User: What chemical problem does this site on the non-heme iron oxygenase ferredoxin subunit from Sporichthya sp. pose for a 63-residue minibinder?

Target: MGPVDDVKPGFLRQVSVDGVGLCVGRLMDGTLFAVDEMCTHEEVSLVDGYVDGDEVECPAHGSRFDVRTGAVTGEPARVPVRCFALRVEGEKTFVAL

Starting binder: SGPRPDGRMSLEEYYRSLRSYLGKIIYLIEERKASKEEIRRRIRNFRLMFDIFIEVMEEELAQ

Modelled complex:
Amino acid sequence: MGPVDDVKPGFLRQVSVDGVGLCVGRLMDGTLFAVDEMCTHEEVSLVDGYVDGDEVECPAHGSRFDVRTGAVTGEPARVPVRCFALRVEGEKTFVAL
Amino acid sequence: SGPRPDGRMSLEEYYRSLRSYLGKIIYLIEERKASKEEIRRRIRNFRLMFDIFIEVMEEELAQ
Repeated sequence: MGPVDDVKPGFLRQVSVDGVGLCVGRLMDGTLFAVDEMCTHEEVSLVDGYVDGDEVECPAHGSRFDVRTGAVTGEPARVPVRCFALRVEGEKTFVAL
Repeated sequence: SGPRPDGRMSLEEYYRSLRSYLGKIIYLIEERKASKEEIRRRIRNFRLMFDIFIEVMEEELAQ
């Protein structure tokens, strides 16, 4: 049982690690990812957004970010989000800050 | 609601994601903001996510 493992395909979850707010999600193909919680265009939580393909989409104005690189793939955001490595220990997955 | 002791997502967290996802699909249809192919893809994904949510609810009831 790890704090980030229980995220089903398509879903997003708010997770805090050492005071850092994260958006943890799982793509429809089962890939787990962790990025900054807040959209870089406006201070809006990506946890309220949407998974689509390999991207997470902000709910406010539709900014999109690649979840593997953090790169902006859709405006109006112009600054990437940080991506955080995942570390597997036993049957649990943790975010590495 | 806060984190569950076992680290599982709460039903409220699942519901919040589903509500947002469905709202986006409705918006795209009504505003004509996406191709039919994109909308159909999103509907298919929503159906899968909703089935997952049903399974989670059944698990909670079985406890």

Model: The site mixes greasy and charged surfaces. A binder has to cover the target's aromatic F11 and Y50 while accommodating basic R13, acidic D48, D52 and E57, and exposed backbone groups. The starting design uses a loop and two helices. All structures and outcomes here are computed, with no binding measurements behind them.

User: What happens with R16->M, S17->L and Y21->L in the binder's first helix?

Model: Predicted affinity decreases sharply. Originally, R16 forms a salt bridge with target D48, S17 touches target F11 and hydrogen-bonds to the L12 backbone, and Y21 lies against target Y50 and bonds to the V51 backbone. Nonpolar side chains cannot supply those bonds, a plausible cause, but the model cannot place this candidate reliably. The starting design remains the reference, our best so far.

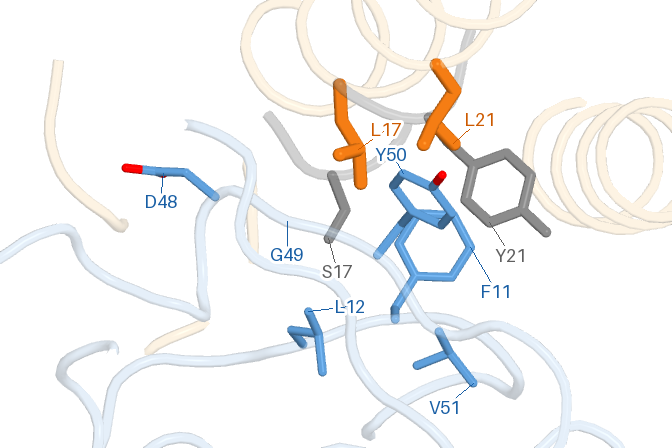
S17->L and Y21->L near target F11, L12, Y50 and V51, with old side chains gray, new ones orange and target residues blue. Here and below, any dashes link polar atoms that lie close in one sampled model; the description keeps to bonds found in a majority of the models.

User: How about D6->Q, Y14->R and L18->I in the binder?

Model: Predicted binding is greatly reduced. In the loop, Q6 only grazes the target. R14 trades tyrosine's contact with target K8 for bonds to target D6, and both it and I18 still touch target F11. Binder R8 loses its contacts. A new salt bridge evidently guarantees nothing, though no single replacement can be blamed.

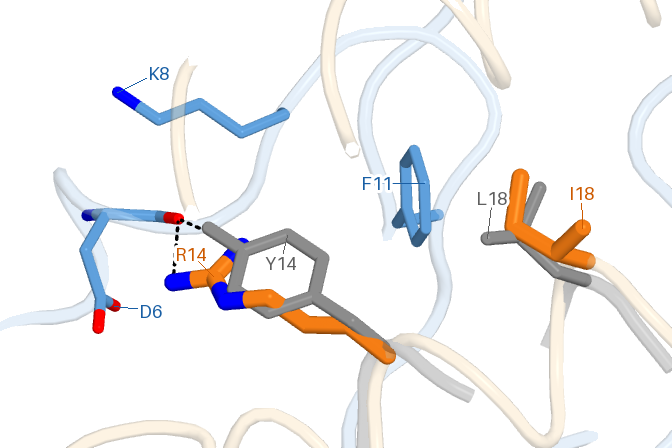
Y14->R and L18->I beside target D6, K8 and F11.

User: And E13->M, L18->R and E38->D?

Model: This candidate is far less likely to bind, by the model. In the reference, binder E13 pairs with target R13, L18 rests against target F11, and E38 sits near the like-charged target D52. Removing a salt bridge and putting charge into a greasy contact could both hurt, but the new pose is too uncertain to tell.

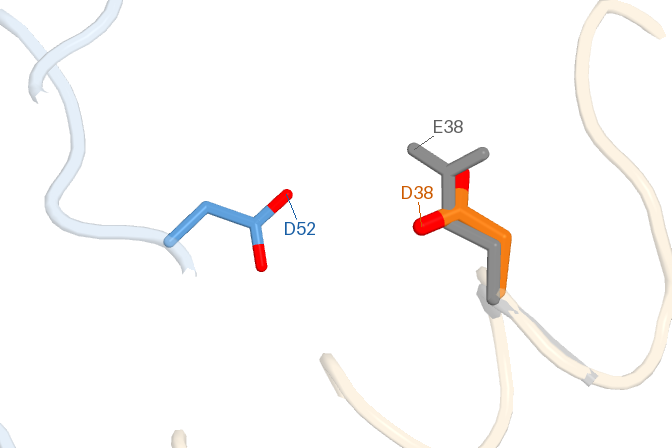
E38->D near target D52.

User: What does the loop's charge reversal R8->E do?

Model: Predicted binding is essentially unchanged. Arginine's contact with target D6 goes, but the backbone hydrogen bond to target R13 survives. That bond needs no particular side chain, which may explain the tolerance.

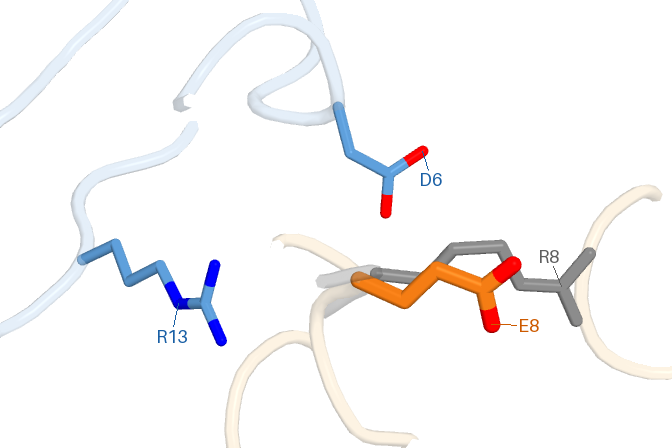
R8->E with target D6 and R13.

User: What about R41->A in the second helix?

Model: The predicted effect is neutral. Alanine gives up the salt bridge to target D52, and binder R42 loses its bridge to target E57. R42 still pairs with D52, perhaps making R41 dispensable.

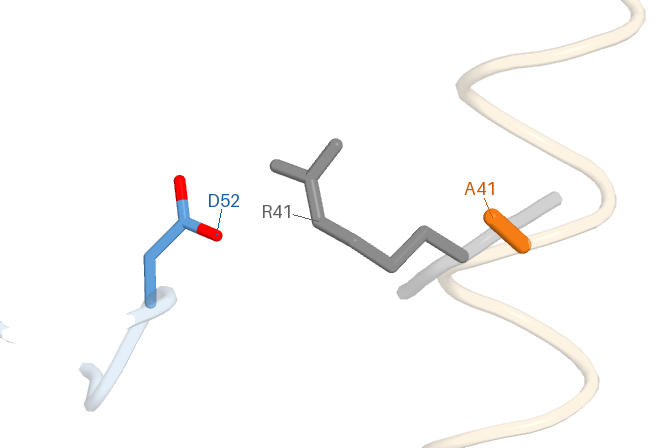
R41->A opposite target D52.

User: Suppose the binder takes G7->Q, M9->Y and Y14->R.

Model: Predicted affinity decreases steeply. In the reference, G7 and M9 make backbone hydrogen bonds to target R13 and D6 respectively, M9 nestles against target D6, V7 and R13, and Y14 touches target K8 and F11. Larger residues might disturb the loop, but no dependable pose emerges. Both candidates with R14 fare badly, although neither isolates it.

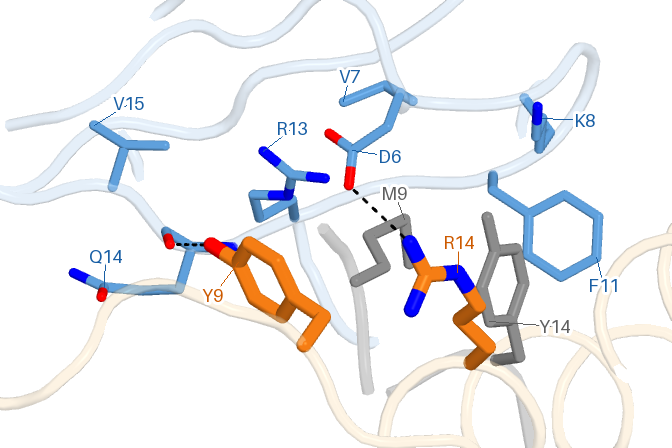
M9->Y and Y14->R among target D6, V7, K8, F11 and R13.

User: How does R8->K compare?

Model: Predicted affinity holds about level. Lysine keeps the positive charge and the contact with target D6, while the backbone bond to target R13 drops out with no evident cost. The reference stays.

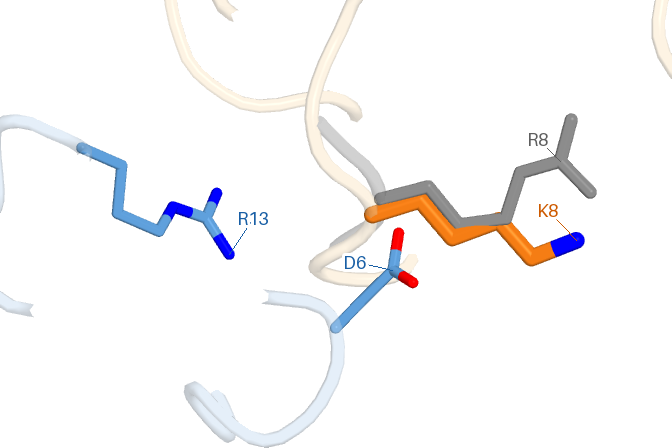
R8->K next to target D6 and R13.

User: What comes of E12->R, I39->V and F50->L?

Model: Predicted binding is improved, and this candidate becomes the reference. None of these helical binder positions contacts the target consistently, before or after, so contacts do not explain the gain. Helix packing or overall charge might contribute, but the replacements cannot be credited separately.

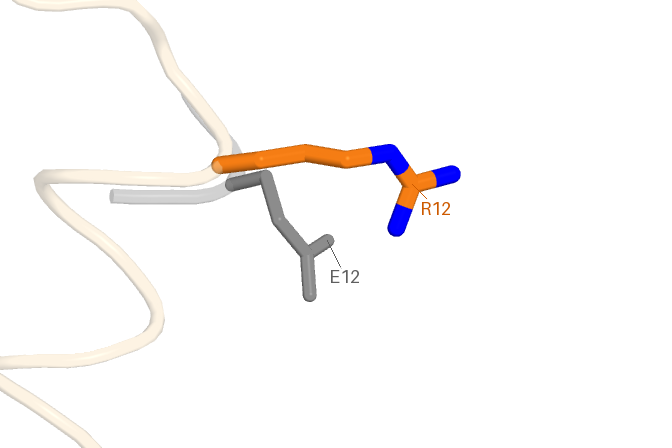
E12->R, with no target residue close enough to draw.

User: With those carried forward, what does E13->D do?

Model: The predicted effect is negative. Binder E13 forms a salt bridge with target R13, whereas aspartate makes no lasting contact. It has the same charge but is one carbon shorter, so reach probably matters. Binder N45 also loses touch with target M28.

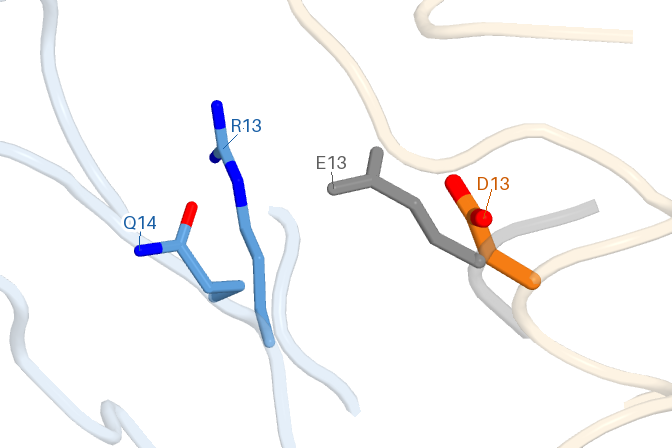
E13->D near target R13 and Q14.

User: And M9->H in the loop?

Model: Predicted binding is about the same. Methionine touches target V7 and R13 and bonds through its backbone to target D6. Histidine keeps only the R13 contact but adds a hydrogen bond to the target's L12 backbone. Binder Y21 gains a bond to the target's V51 backbone too. These gains may offset the losses, which include binder E13's salt bridge and G7's backbone bond.

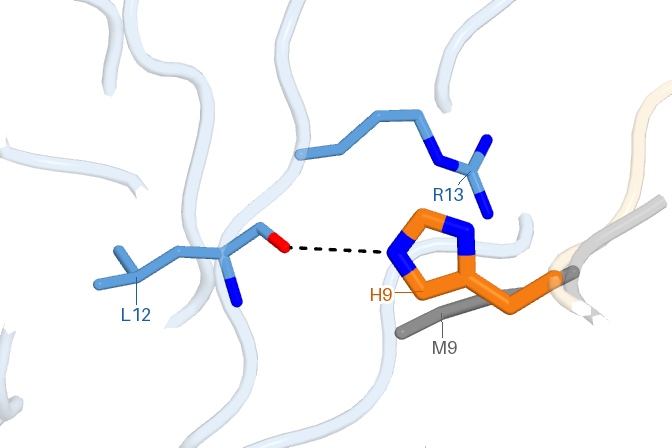
M9->H with target L12 and R13, the old binder overlaid on the new pose.

User: What is the effect of S17->P?

Model: By the model, the binder is less likely to bind. Proline still touches target F11 but loses serine's hydrogen bond to the target's L12 backbone. It has no hydroxyl and tends to distort helices, and either could account for the decline.

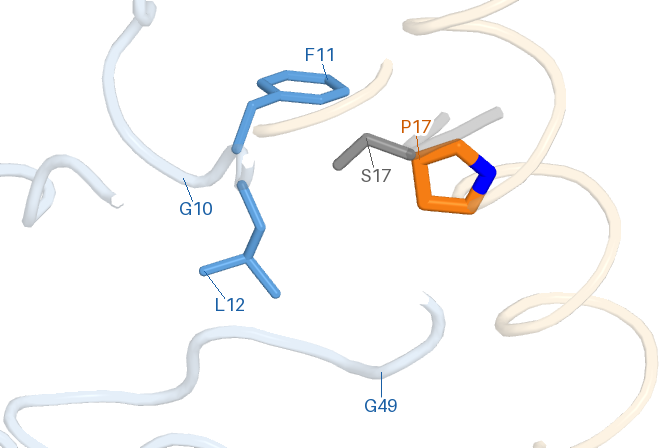
S17->P beside target F11 and L12.

User: How do E13->A, R16->Y and R41->A fare together?

Model: Predicted affinity decreases. Their salt bridges to target R13, D48 and D52 all disappear, as does R16's contact with target V47, and none of the new residues engages the target. R41->A alone is neutral in the starting design, which points tentatively to the other two replacements or to cumulative loss.

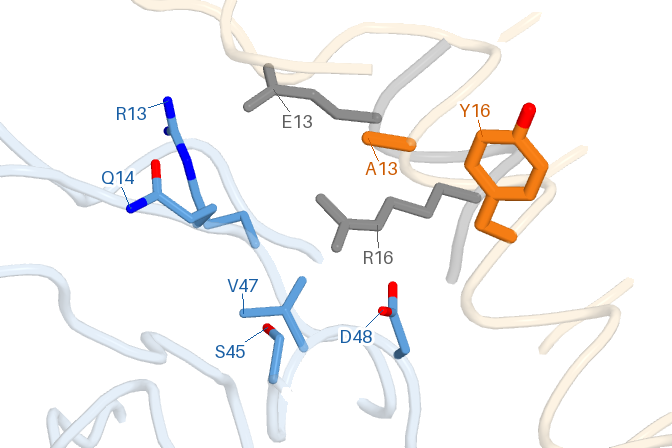
R16->Y and E13->A facing target R13, V47 and D48.

User: What about an uncharged residue in the loop, R8->Q?

Model: There is no appreciable change in predicted binding. Glutamine gives up the contact with target D6 and makes a backbone bond to target R13. Positive, negative and neutral side chains all score alike here, suggesting that charge matters little.

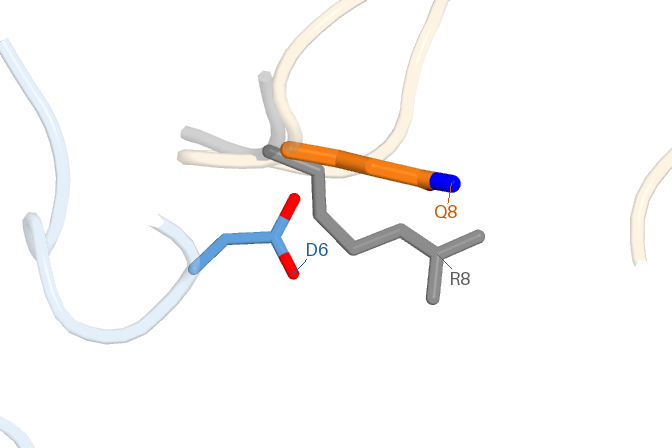
R8->Q near target D6.

User: And D6->N on the binder?

Model: Predicted binding is effectively unchanged. Aspartate has no regular partner on the target, and asparagine merely brushes target P3, consistent with a peripheral position. The reference stays.

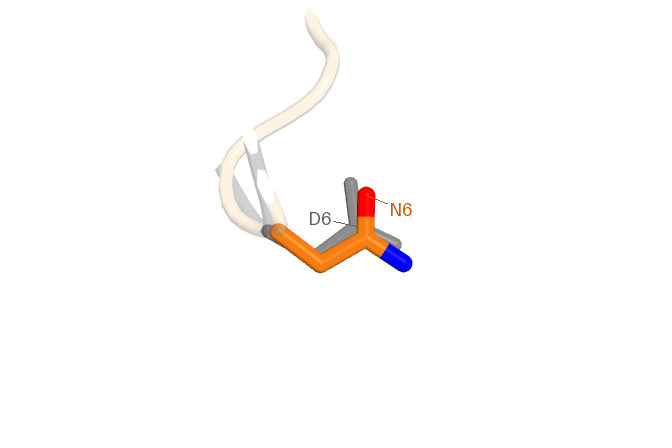
D6->N, with no target residue near enough to show.

User: What happens with R8->V, R16->H and R42->N?

Model: Predicted binding is reduced. V8 swaps the target D6 contact for a backbone bond to target R13. H16 still touches target V47, but a hydrogen bond replaces the salt bridge to D48. N42 only skims target D52, where arginine bridges both D52 and E57. Given position 8's tolerance elsewhere, the lost charge pairs are the likelier cause.

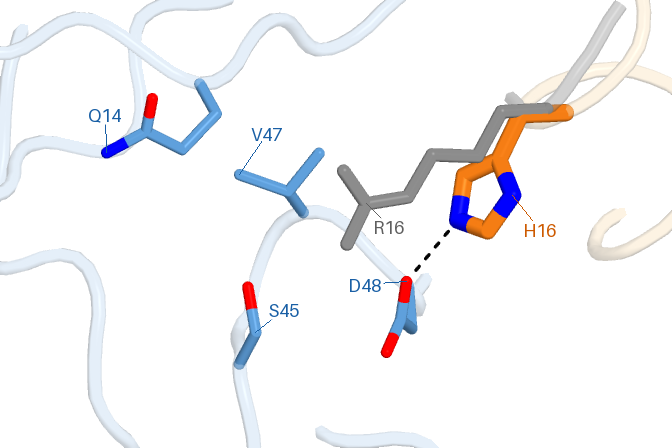
R16->H with target V47 and D48.

User: What does Y14->Q do in the first helix?

Model: Predicted affinity increases, making this the new reference. Tyrosine touches target K8 and F11, while glutamine keeps only F11, and binder E13 now also lies against target R13. A slimmer, neutral side chain may let this region settle better. However, that E13 contact also appears in neutral candidates, so the explanation is uncertain.

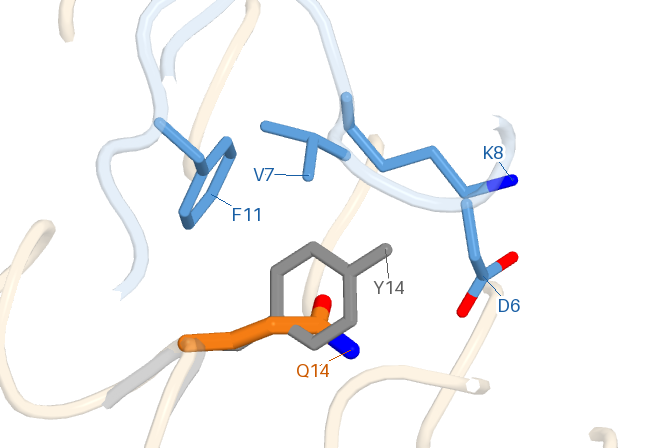
Y14->Q among target D6, V7, K8 and F11.

User: Which design is best overall, and what does this target want?

Model: The best is that last candidate, with E12->R, I39->V, F50->L and Y14->Q. Its predicted binding is improved over the start, and its interface is modelled with confidence.

Final binder: SGPRPDGRMSLREQYRSLRSYLGKIIYLIEERKASKEEVRRRIRNFRLMLDIFIEVMEEELAQ

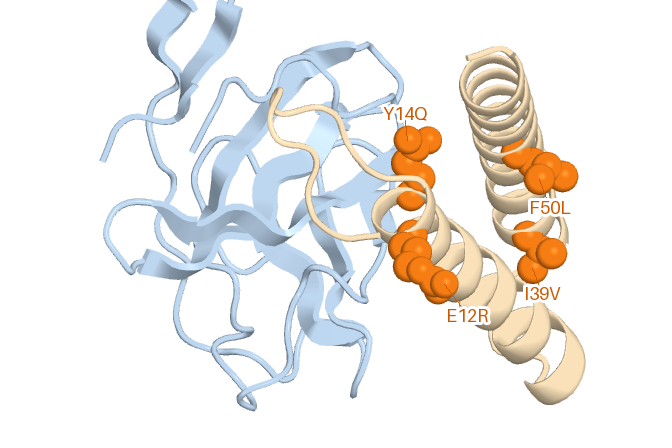
The final complex, with the target pale blue, the binder pale orange and side chains differing from the start as orange spheres.

The predictions favor covering target F11 with binder Q14, S17, L18, M49 and I52, and target Y50 with binder S20, Y21 and K24, while N45 and L48 meet target M28. Several of these positions are untested. The clearest preferences are neutral glutamine over tyrosine at 14, hydrogen-bonding serine over proline at 17, and glutamate over aspartate at 13, long enough to reach target R13.

Less directly, they favor arginine at binder 16 and 42, facing target D48, D52 and E57. Binder positions 6, 8, 9 and 41 tolerate some change. Avoid stripping several polar contacts at once, and be wary of arginine at 14 or 18 beside target F11, though that warning rests only on combined replacements.